Researcher: The target is a bacterial YjdM C-terminal domain-containing protein: MSKKKNFDEEDESKFAVYDSNGTLLAEGDTVLIIKDLKVKGGGTLKRGTKIKGIRLSDGAEGVLGNADGMKGLSIRAEYVKKA

The starting antibody Fv has heavy (HC) and light (LC) chains, each numbered sequentially: VH: QVQLQQSGDDLVKPGASVKLSCKASGYDFIFYTIDWIKQRPGQGLEWIGRILPNIGLTYYNEIFKGKATLTVDISSSTAYIQLSSLSSEDSAVYFCARDRVGSYALAYWGQGTSVTVSS VL: DIQMTQSPASLSASVGETVTITCRTSGDVYRALAWYQQKQGKSPQLLVYNAKKLADGVPSRFSGSGSVTQYTLKISSLQPEDFGNYYCQHYTIQLSTFGGGTKVEIK

Computed backbone of the complex, before any changes:
């Protein structure tokens, strides 16, 4: 089944995201920002900020969620640790 | 346009240290990695390490711990590698490279800096 | 740590042929694998990332495939400019590892 963009959907379901400590992350986990971090759009996430109920995507900025009133965050996994 | 401009080639004596630079332009420096790669003459690619400028986080290939030190100067958008206690095994071309959007794959490479260690 | 075995170490082929280069890993790398081309005296260039995604500006005659522990770079209709060295790379947050390389020579 071909479709959208030049992206092949087959075999896209398997990937792993590891936090800054090498701990495997799962959908729905809570993570903590490990150090004050600038985000795209100019905001800053403070060390210790929680991102609850994360979603994961295949890529360098693969930790998805909301925190500190910011929505739609996409964060590199090396900037977080599992709570 | 993304560019990584590396410092000029060096001829150095055994036992010395050298610091190589990689000046980035054409993108927002803090949101991408800078990786360093060694290639000895006629040999393959060897990953040295990675620095994430946003928070200064570094990762090293175990065999380069104690040999290589990665740093950045955010104000000048420049990454550095310092190589210590140089020996003939350190004679190589050293590349810096930036990851691509959405992956740790290395989409942009500097031109390389040749380091020659000779008596 | 993941061990990478790239094969063949070298190959010779004529213009117009299809060639295949393989990268085998000691454990599941979850398609976190890239392919690079390096021509003599030049910097490497990214061809494929995340196992099968073609990098910008790379001709469609290059394709990547594979999963788990076996990954393949295919060059269809080999051109004179395709000779050089090819490297696979596995990457994680903390580490990257290159394969040993494949030299492609044009007959």
């Amino acid at each position: 089944m071909s479709k959208k963009k030049n992206f092949d959907e087959e075999d896209e379901s398997k990937f792993a995201v590891y936090d800054s400590n090498g701990t495997l992350l799962a959908e729905g986990d809570t993570v903590l920002i490990i150090k004050d971090l600038k985000v795209k759009g100019g905001g800053t996430l403070k060390r210790g900020t929680k991102i609850k109920g994360i979603r994961l995507s295949d890529g360098a900025e693969g930790v998805l969620g909301n925190a500190d009133g910011m929505k739609g965050l996409s964060i590199r996994a090396e900037y977080v640790k599992k709570a | 346009q993304v560019q990584l401009q590396q410092s000029g080639d060096d001829l150095v004596k055994p036992g010395a240290s050298v610091k190589l630079s990689c000046k980035a332009s054409g993108y927002d420096f803090i949101f991408y990695t800078i990786d360093w790669i060694k290639q000895r003459p006629g040999q393959g690619l060897e990953w040295i390490g990675r620095i994430l400028p946003n928070i200064g986080l570094t990762y090293y290939n175990e065999i380069f711990k104690g040999k290589a030190t990665l740093t950045v100067d955010i104000s000048s958008s420049t990454a550095y590698i310092q190589l210590s206690s140089l020996s003939s095994e350190d004679s190589a071309v050293y590349f810096c490279a930036r990851d691509r959007v959405g992956s740790y794959a290395l989409a942009y490479w500097g031109q390389g800096t040749s380091v020659t260690v000779s008596s | 740590d993941i061990q990478m075995t790239q094969s063949p170490a070298s190959l010779s082929a004529s213009v117009g042929e299809t060639v295949t280069i393989t990268c085998r890993t000691s454990g599941d790398v979850y398609r976190a694998l890239a392919w690079y081309q390096q021509k003599q005296g030049k910097s490497p260039q990214l061809l494929v990332y995340n196992a099968k995604k073609l990098a910008d500006g790379v001709p469609s005659r290059f394709s990547g495939s594979g999963s788990v522990t076996q990954y393949t770079l295919k060059i269809s209709s080999l051109q004179p400019e395709d000779f050089g060295n090819y490297y696979c790379q596995h990457y994680t947050i903390q580490l990257s590892t290159f394969g040993g390389g494949t030299k492609v020579e044009i007959k």

Where does it sit?

Modeller: The HC loops cover target residues I34 to K40, A60 and R76 to Y79, while the LC reaches the stretch from E12 to Y18. All structures and binding effects here are computed, and none has been tested experimentally.

Researcher: The first round swaps HC L52->W, in CDR-H2. What happens?

Modeller: Predicted binding is much weaker. Leucine rests against target E78 and Y79, whereas tryptophan yields no reliable model of the complex. Its large ring probably cannot fit there.

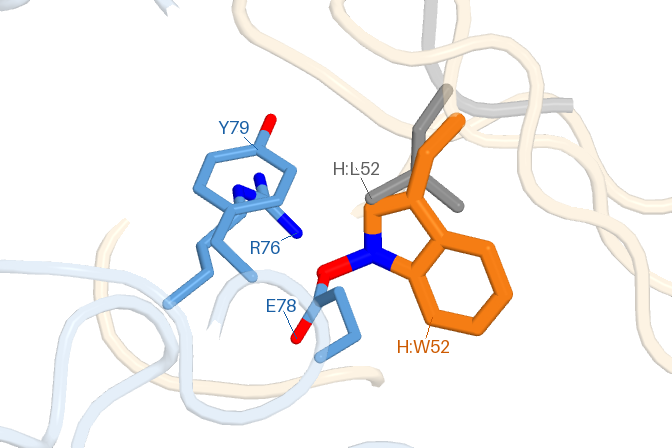
HC L52->W near target R76, E78 and Y79, with the old side chain gray, the new one orange and target residues blue. These views use one predicted model apiece and draw its polar contacts as dashes; the text goes by what most predictions agree on, which may be fewer bonds.

Researcher: And HC Y32->W with HC N54->D?

Modeller: That is a far poorer predicted binder, with no trustworthy placement. HC Y32 only grazes target R76, but HC N54 touches L37 and hydrogen-bonds to the K38 backbone. Aspartate lacks asparagine's hydrogen-bond donor, though either swap could be responsible.

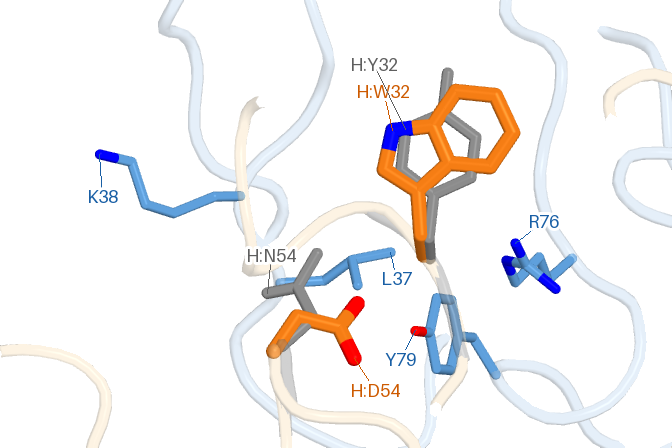
HC Y32->W and N54->D, overlaid on the earlier pose near target L37, K38, R76 and Y79.

Researcher: What about HC F31->D plus LC K52->Y?

Modeller: The pair is predicted to bind much more weakly, and its position is uncertain. HC F31 lies against target V39 and K40, while LC K52 has no consistent contact. Losing the ring is a plausible cause, but this round cannot separate the swaps.

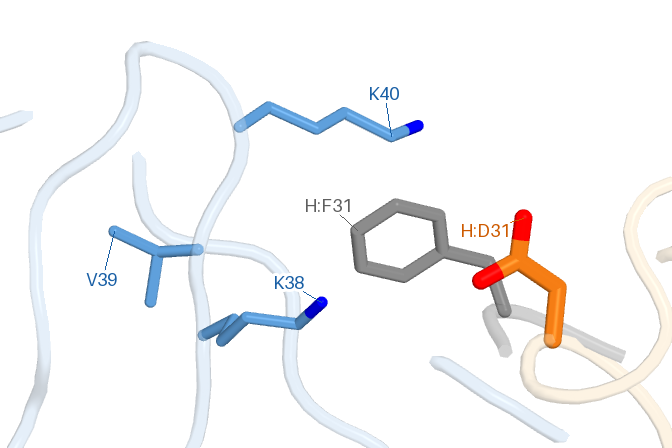
HC F31->D beside target K38, V39 and K40.

Researcher: How does LC I93->A, in CDR-L3, fare?

Modeller: Predicted binding is much stronger, making this the running best. Isoleucine contacts target Y18, A77 and E78; alanine just brushes E78. Meanwhile HC Y59 and LC Q94 gain hydrogen bonds to the target backbone at S20 and Y18, respectively. Less bulk seems to let the neighbours settle in.

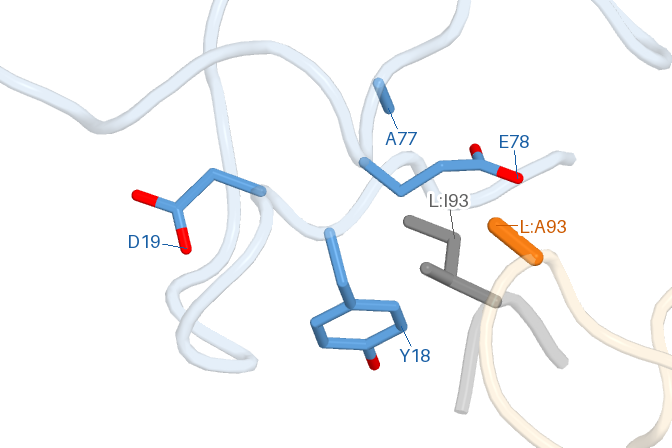
LC I93->A among target Y18, D19, A77 and E78.

Researcher: Building on that, HC D99->E in CDR-H3?

Modeller: It is predicted to bind more tightly and is carried forward. Both acids form a salt bridge with target R76. Glutamate's extra reach may improve the geometry, though the contacts alone don't explain the gain.

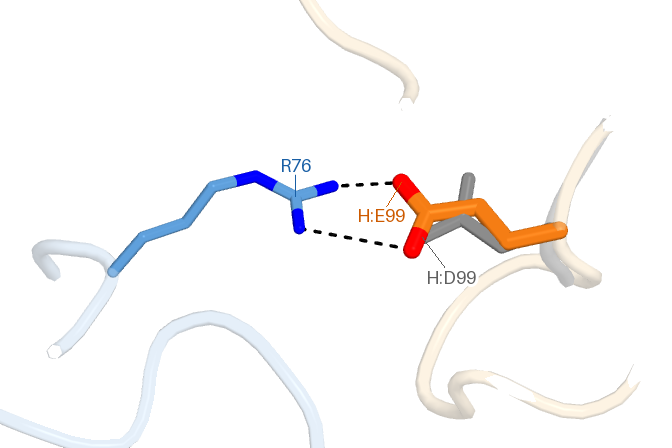
HC D99->E beside target R76.

Researcher: What does LC D28->R do in CDR-L1?

Modeller: Predicted binding hardly moves, so aspartate stays. It has no lasting contact at this stage, while arginine pairs with target D11. An exposed salt bridge may barely repay the cost of shedding water.

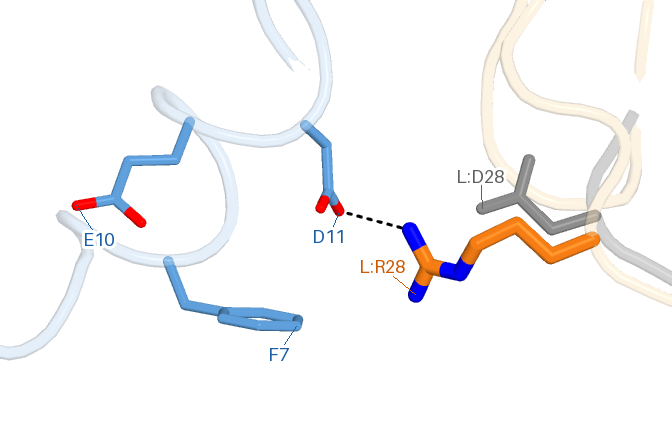
LC D28->R near target F7, E10 and D11.

Researcher: And HC F31->Y, in CDR-H1?

Modeller: It is an equally good predicted binder and isn't kept. Either ring leans on target V39 and K40, with the residue's backbone hydrogen-bonded to R76. The hydroxyl adds no evident contact.

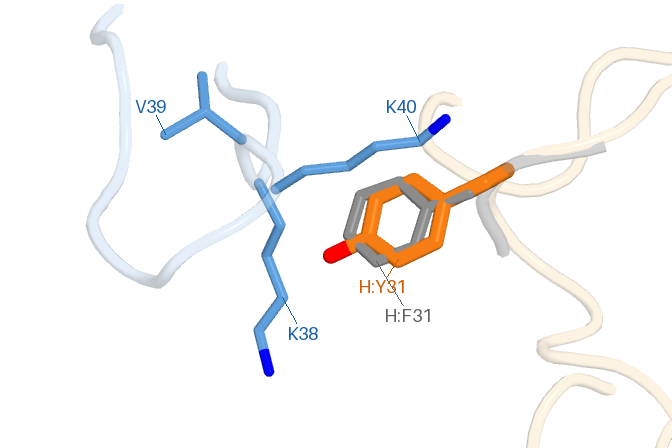
HC F31->Y beside target K38, V39 and K40.

Researcher: Next door, HC I30->L?

Modeller: Predicted binding is about the same, and the running best stands. Both side chains meet target K38, whose long hydrocarbon stem seems indifferent to their branching.

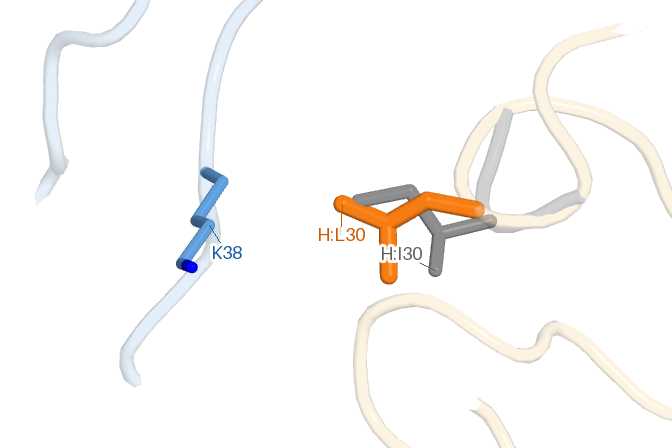
HC I30->L beside target K38.

Researcher: What comes of HC Y32->I with HC N54->V?

Modeller: This variant is predicted to bind far more weakly, with no dependable docked structure. HC Y32 only skims target K40 and R76. Valine's side chain cannot replace HC N54's hydrogen bond to the K38 backbone, but tyrosine might also support its own loop, so the cause is unresolved.

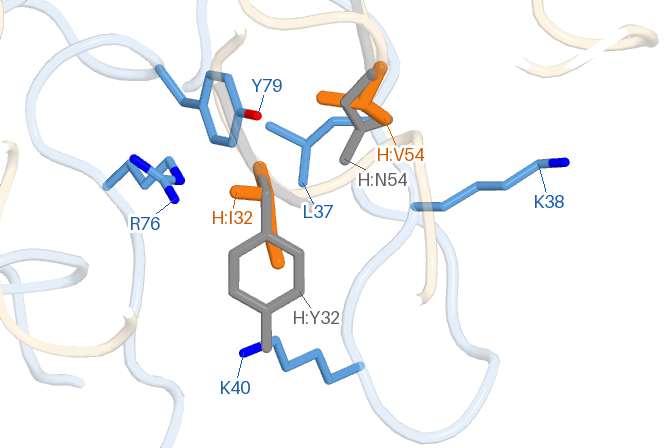
HC Y32->I and N54->V, overlaid on the earlier pose near target L37, K38, K40, R76 and Y79.

Researcher: And HC N54->R by itself?

Modeller: Predicted binding is much weaker. Arginine keeps the bond to the target K38 backbone and touches L37 and Y79. However, HC I30, F31 and I55 lose their respective contacts with target K38, V39 and L37. A long cation may sit badly along this lysine-rich stretch and displace its neighbours.

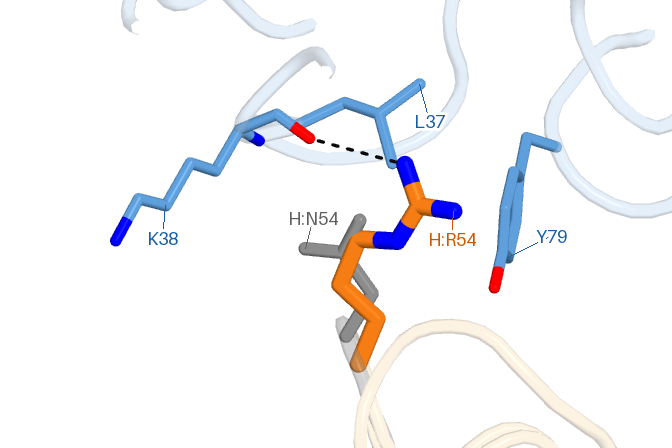
HC N54->R among target L37, K38 and Y79.

Researcher: How about HC V101->E together with LC Q94->N?

Modeller: They give a better predicted binder, the new running best. In CDR-H3, valine has no stable partner, whereas glutamate forms a salt bridge with target K40. In CDR-L3, the shorter amide shifts its hydrogen bonds from the target backbone at Y18 and D19 to D19 and G22. HC N54 also gains a bond to target Y79, and LC A93 moves from E78 to Y18. Neither swap can be credited alone.

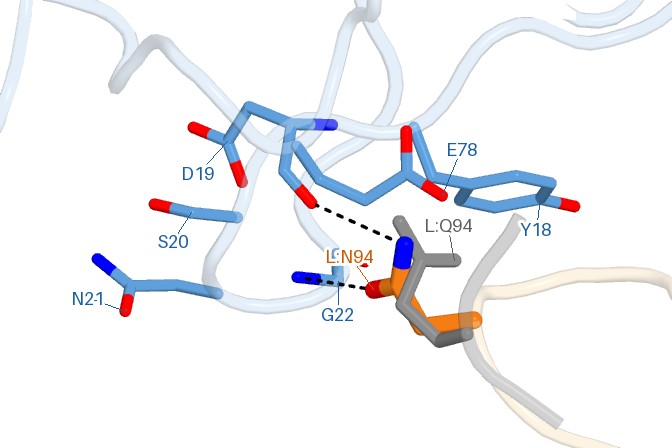
LC Q94->N near target Y18, D19, S20, N21, G22 and E78.

Researcher: From there, HC N54->Q?

Modeller: It is predicted to bind about as tightly, so asparagine remains. Glutamine preserves the hydrogen bonds to target Y79 and the K38 backbone, although some contacts elsewhere lapse, including LC N94's bond to D19. A neutral amide of either length appears to suit this spot.

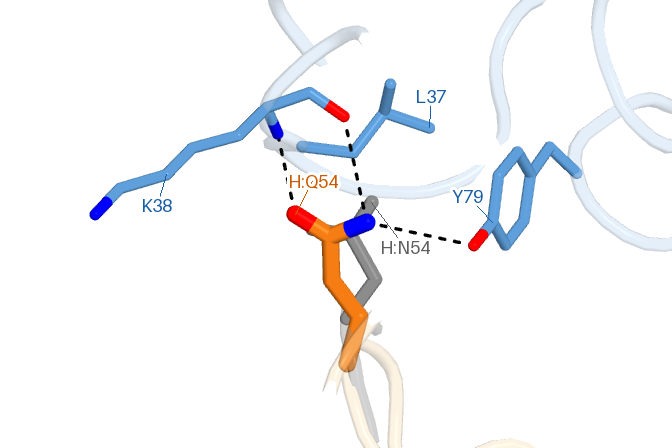
HC N54->Q among target L37, K38 and Y79.

Researcher: What happens with HC F31->A?

Modeller: The result is a much poorer predicted binder. Phenylalanine now spans target K38, V39 and K40, while alanine has only a faint contact with R76. HC I30 and N54 also lose their hold on target K38, suggesting that the ring anchors this whole patch.

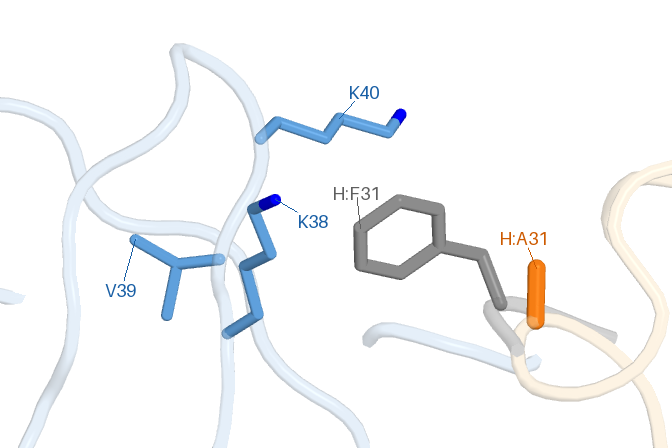
HC F31->A beside target K38, V39 and K40.

Researcher: And LC A93->I, restoring the original residue?

Modeller: Predicted binding becomes far weaker. Alanine's contact with target Y18 gives way to isoleucine against E78, and across the interface HC F31 loses target K38 while HC N54 loses Y79. As before, bulk here seems to disturb how the whole antibody sits.

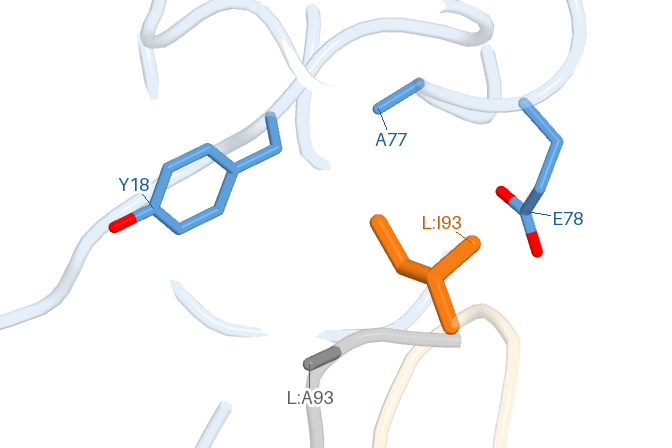
LC A93->I near target Y18, A77 and E78, with the old binder overlaid on the new pose.

Researcher: What about HC S103->N, in CDR-H3?

Modeller: Predicted binding is essentially unchanged, so serine stays. Both residues only graze target A60. HC G102 gains a backbone hydrogen bond with A60 while LC N94 loses its bond to target G22, perhaps an even trade.

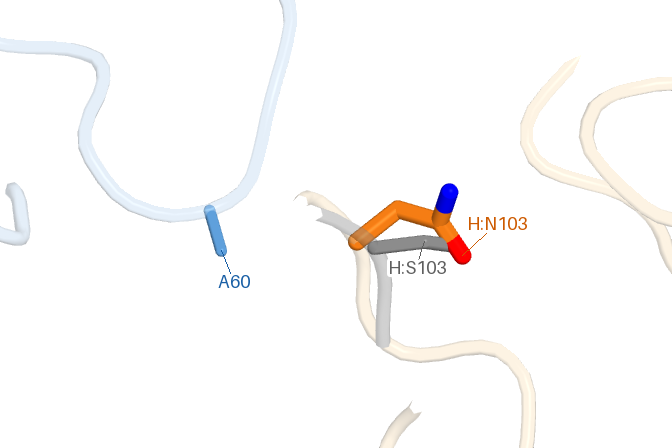
HC S103->N beside target A60.

Researcher: Which design is best overall?

Modeller: The one carrying LC I93->A, LC Q94->N, HC D99->E and HC V101->E. It is predicted to bind much more tightly than the start, with a confidently modelled interface: VH: QVQLQQSGDDLVKPGASVKLSCKASGYDFIFYTIDWIKQRPGQGLEWIGRILPNIGLTYYNEIFKGKATLTVDISSSTAYIQLSSLSSEDSAVYFCAREREGSYALAYWGQGTSVTVSS VL: DIQMTQSPASLSASVGETVTITCRTSGDVYRALAWYQQKQGKSPQLLVYNAKKLADGVPSRFSGSGSVTQYTLKISSLQPEDFGNYYCQHYTANLSTFGGGTKVEIK

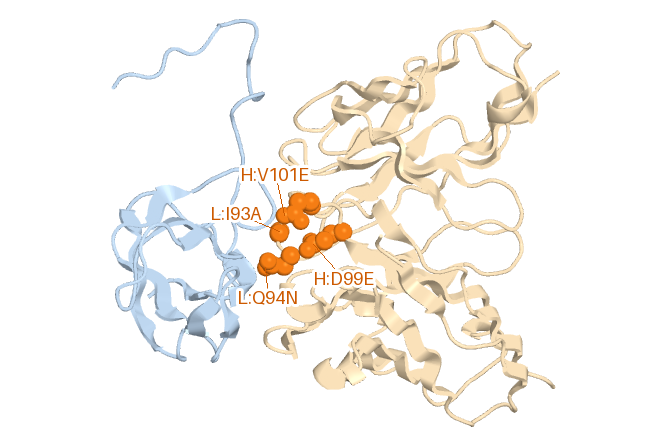
The final complex, with the target pale blue, the binder pale orange and side chains that differ from the start as orange spheres.

Researcher: So what does this target want?

Modeller: The predictions favor an aromatic ring at HC 31 over target K38 to K40, a neutral amide at HC 54 bonding to the K38 backbone, and leucine or isoleucine at HC 30. They favor glutamate at HC 99 for target R76 and a small residue at LC 93. Glutamate at HC 101, facing target K40, and asparagine at LC 94, along the D19 to G22 backbone, are supported only as a pair. HC L52, I55, Y59 and Y104 surround target E78 and Y79, and LC Y30 and R31 hold E12 to A16, though of these only HC L52 is probed.

The models argue against tryptophan at HC 52, arginine at HC 54, isoleucine at LC 93 and removing the ring at HC 31. A new contact counts for little in these predictions if it costs the neighbouring residues theirs.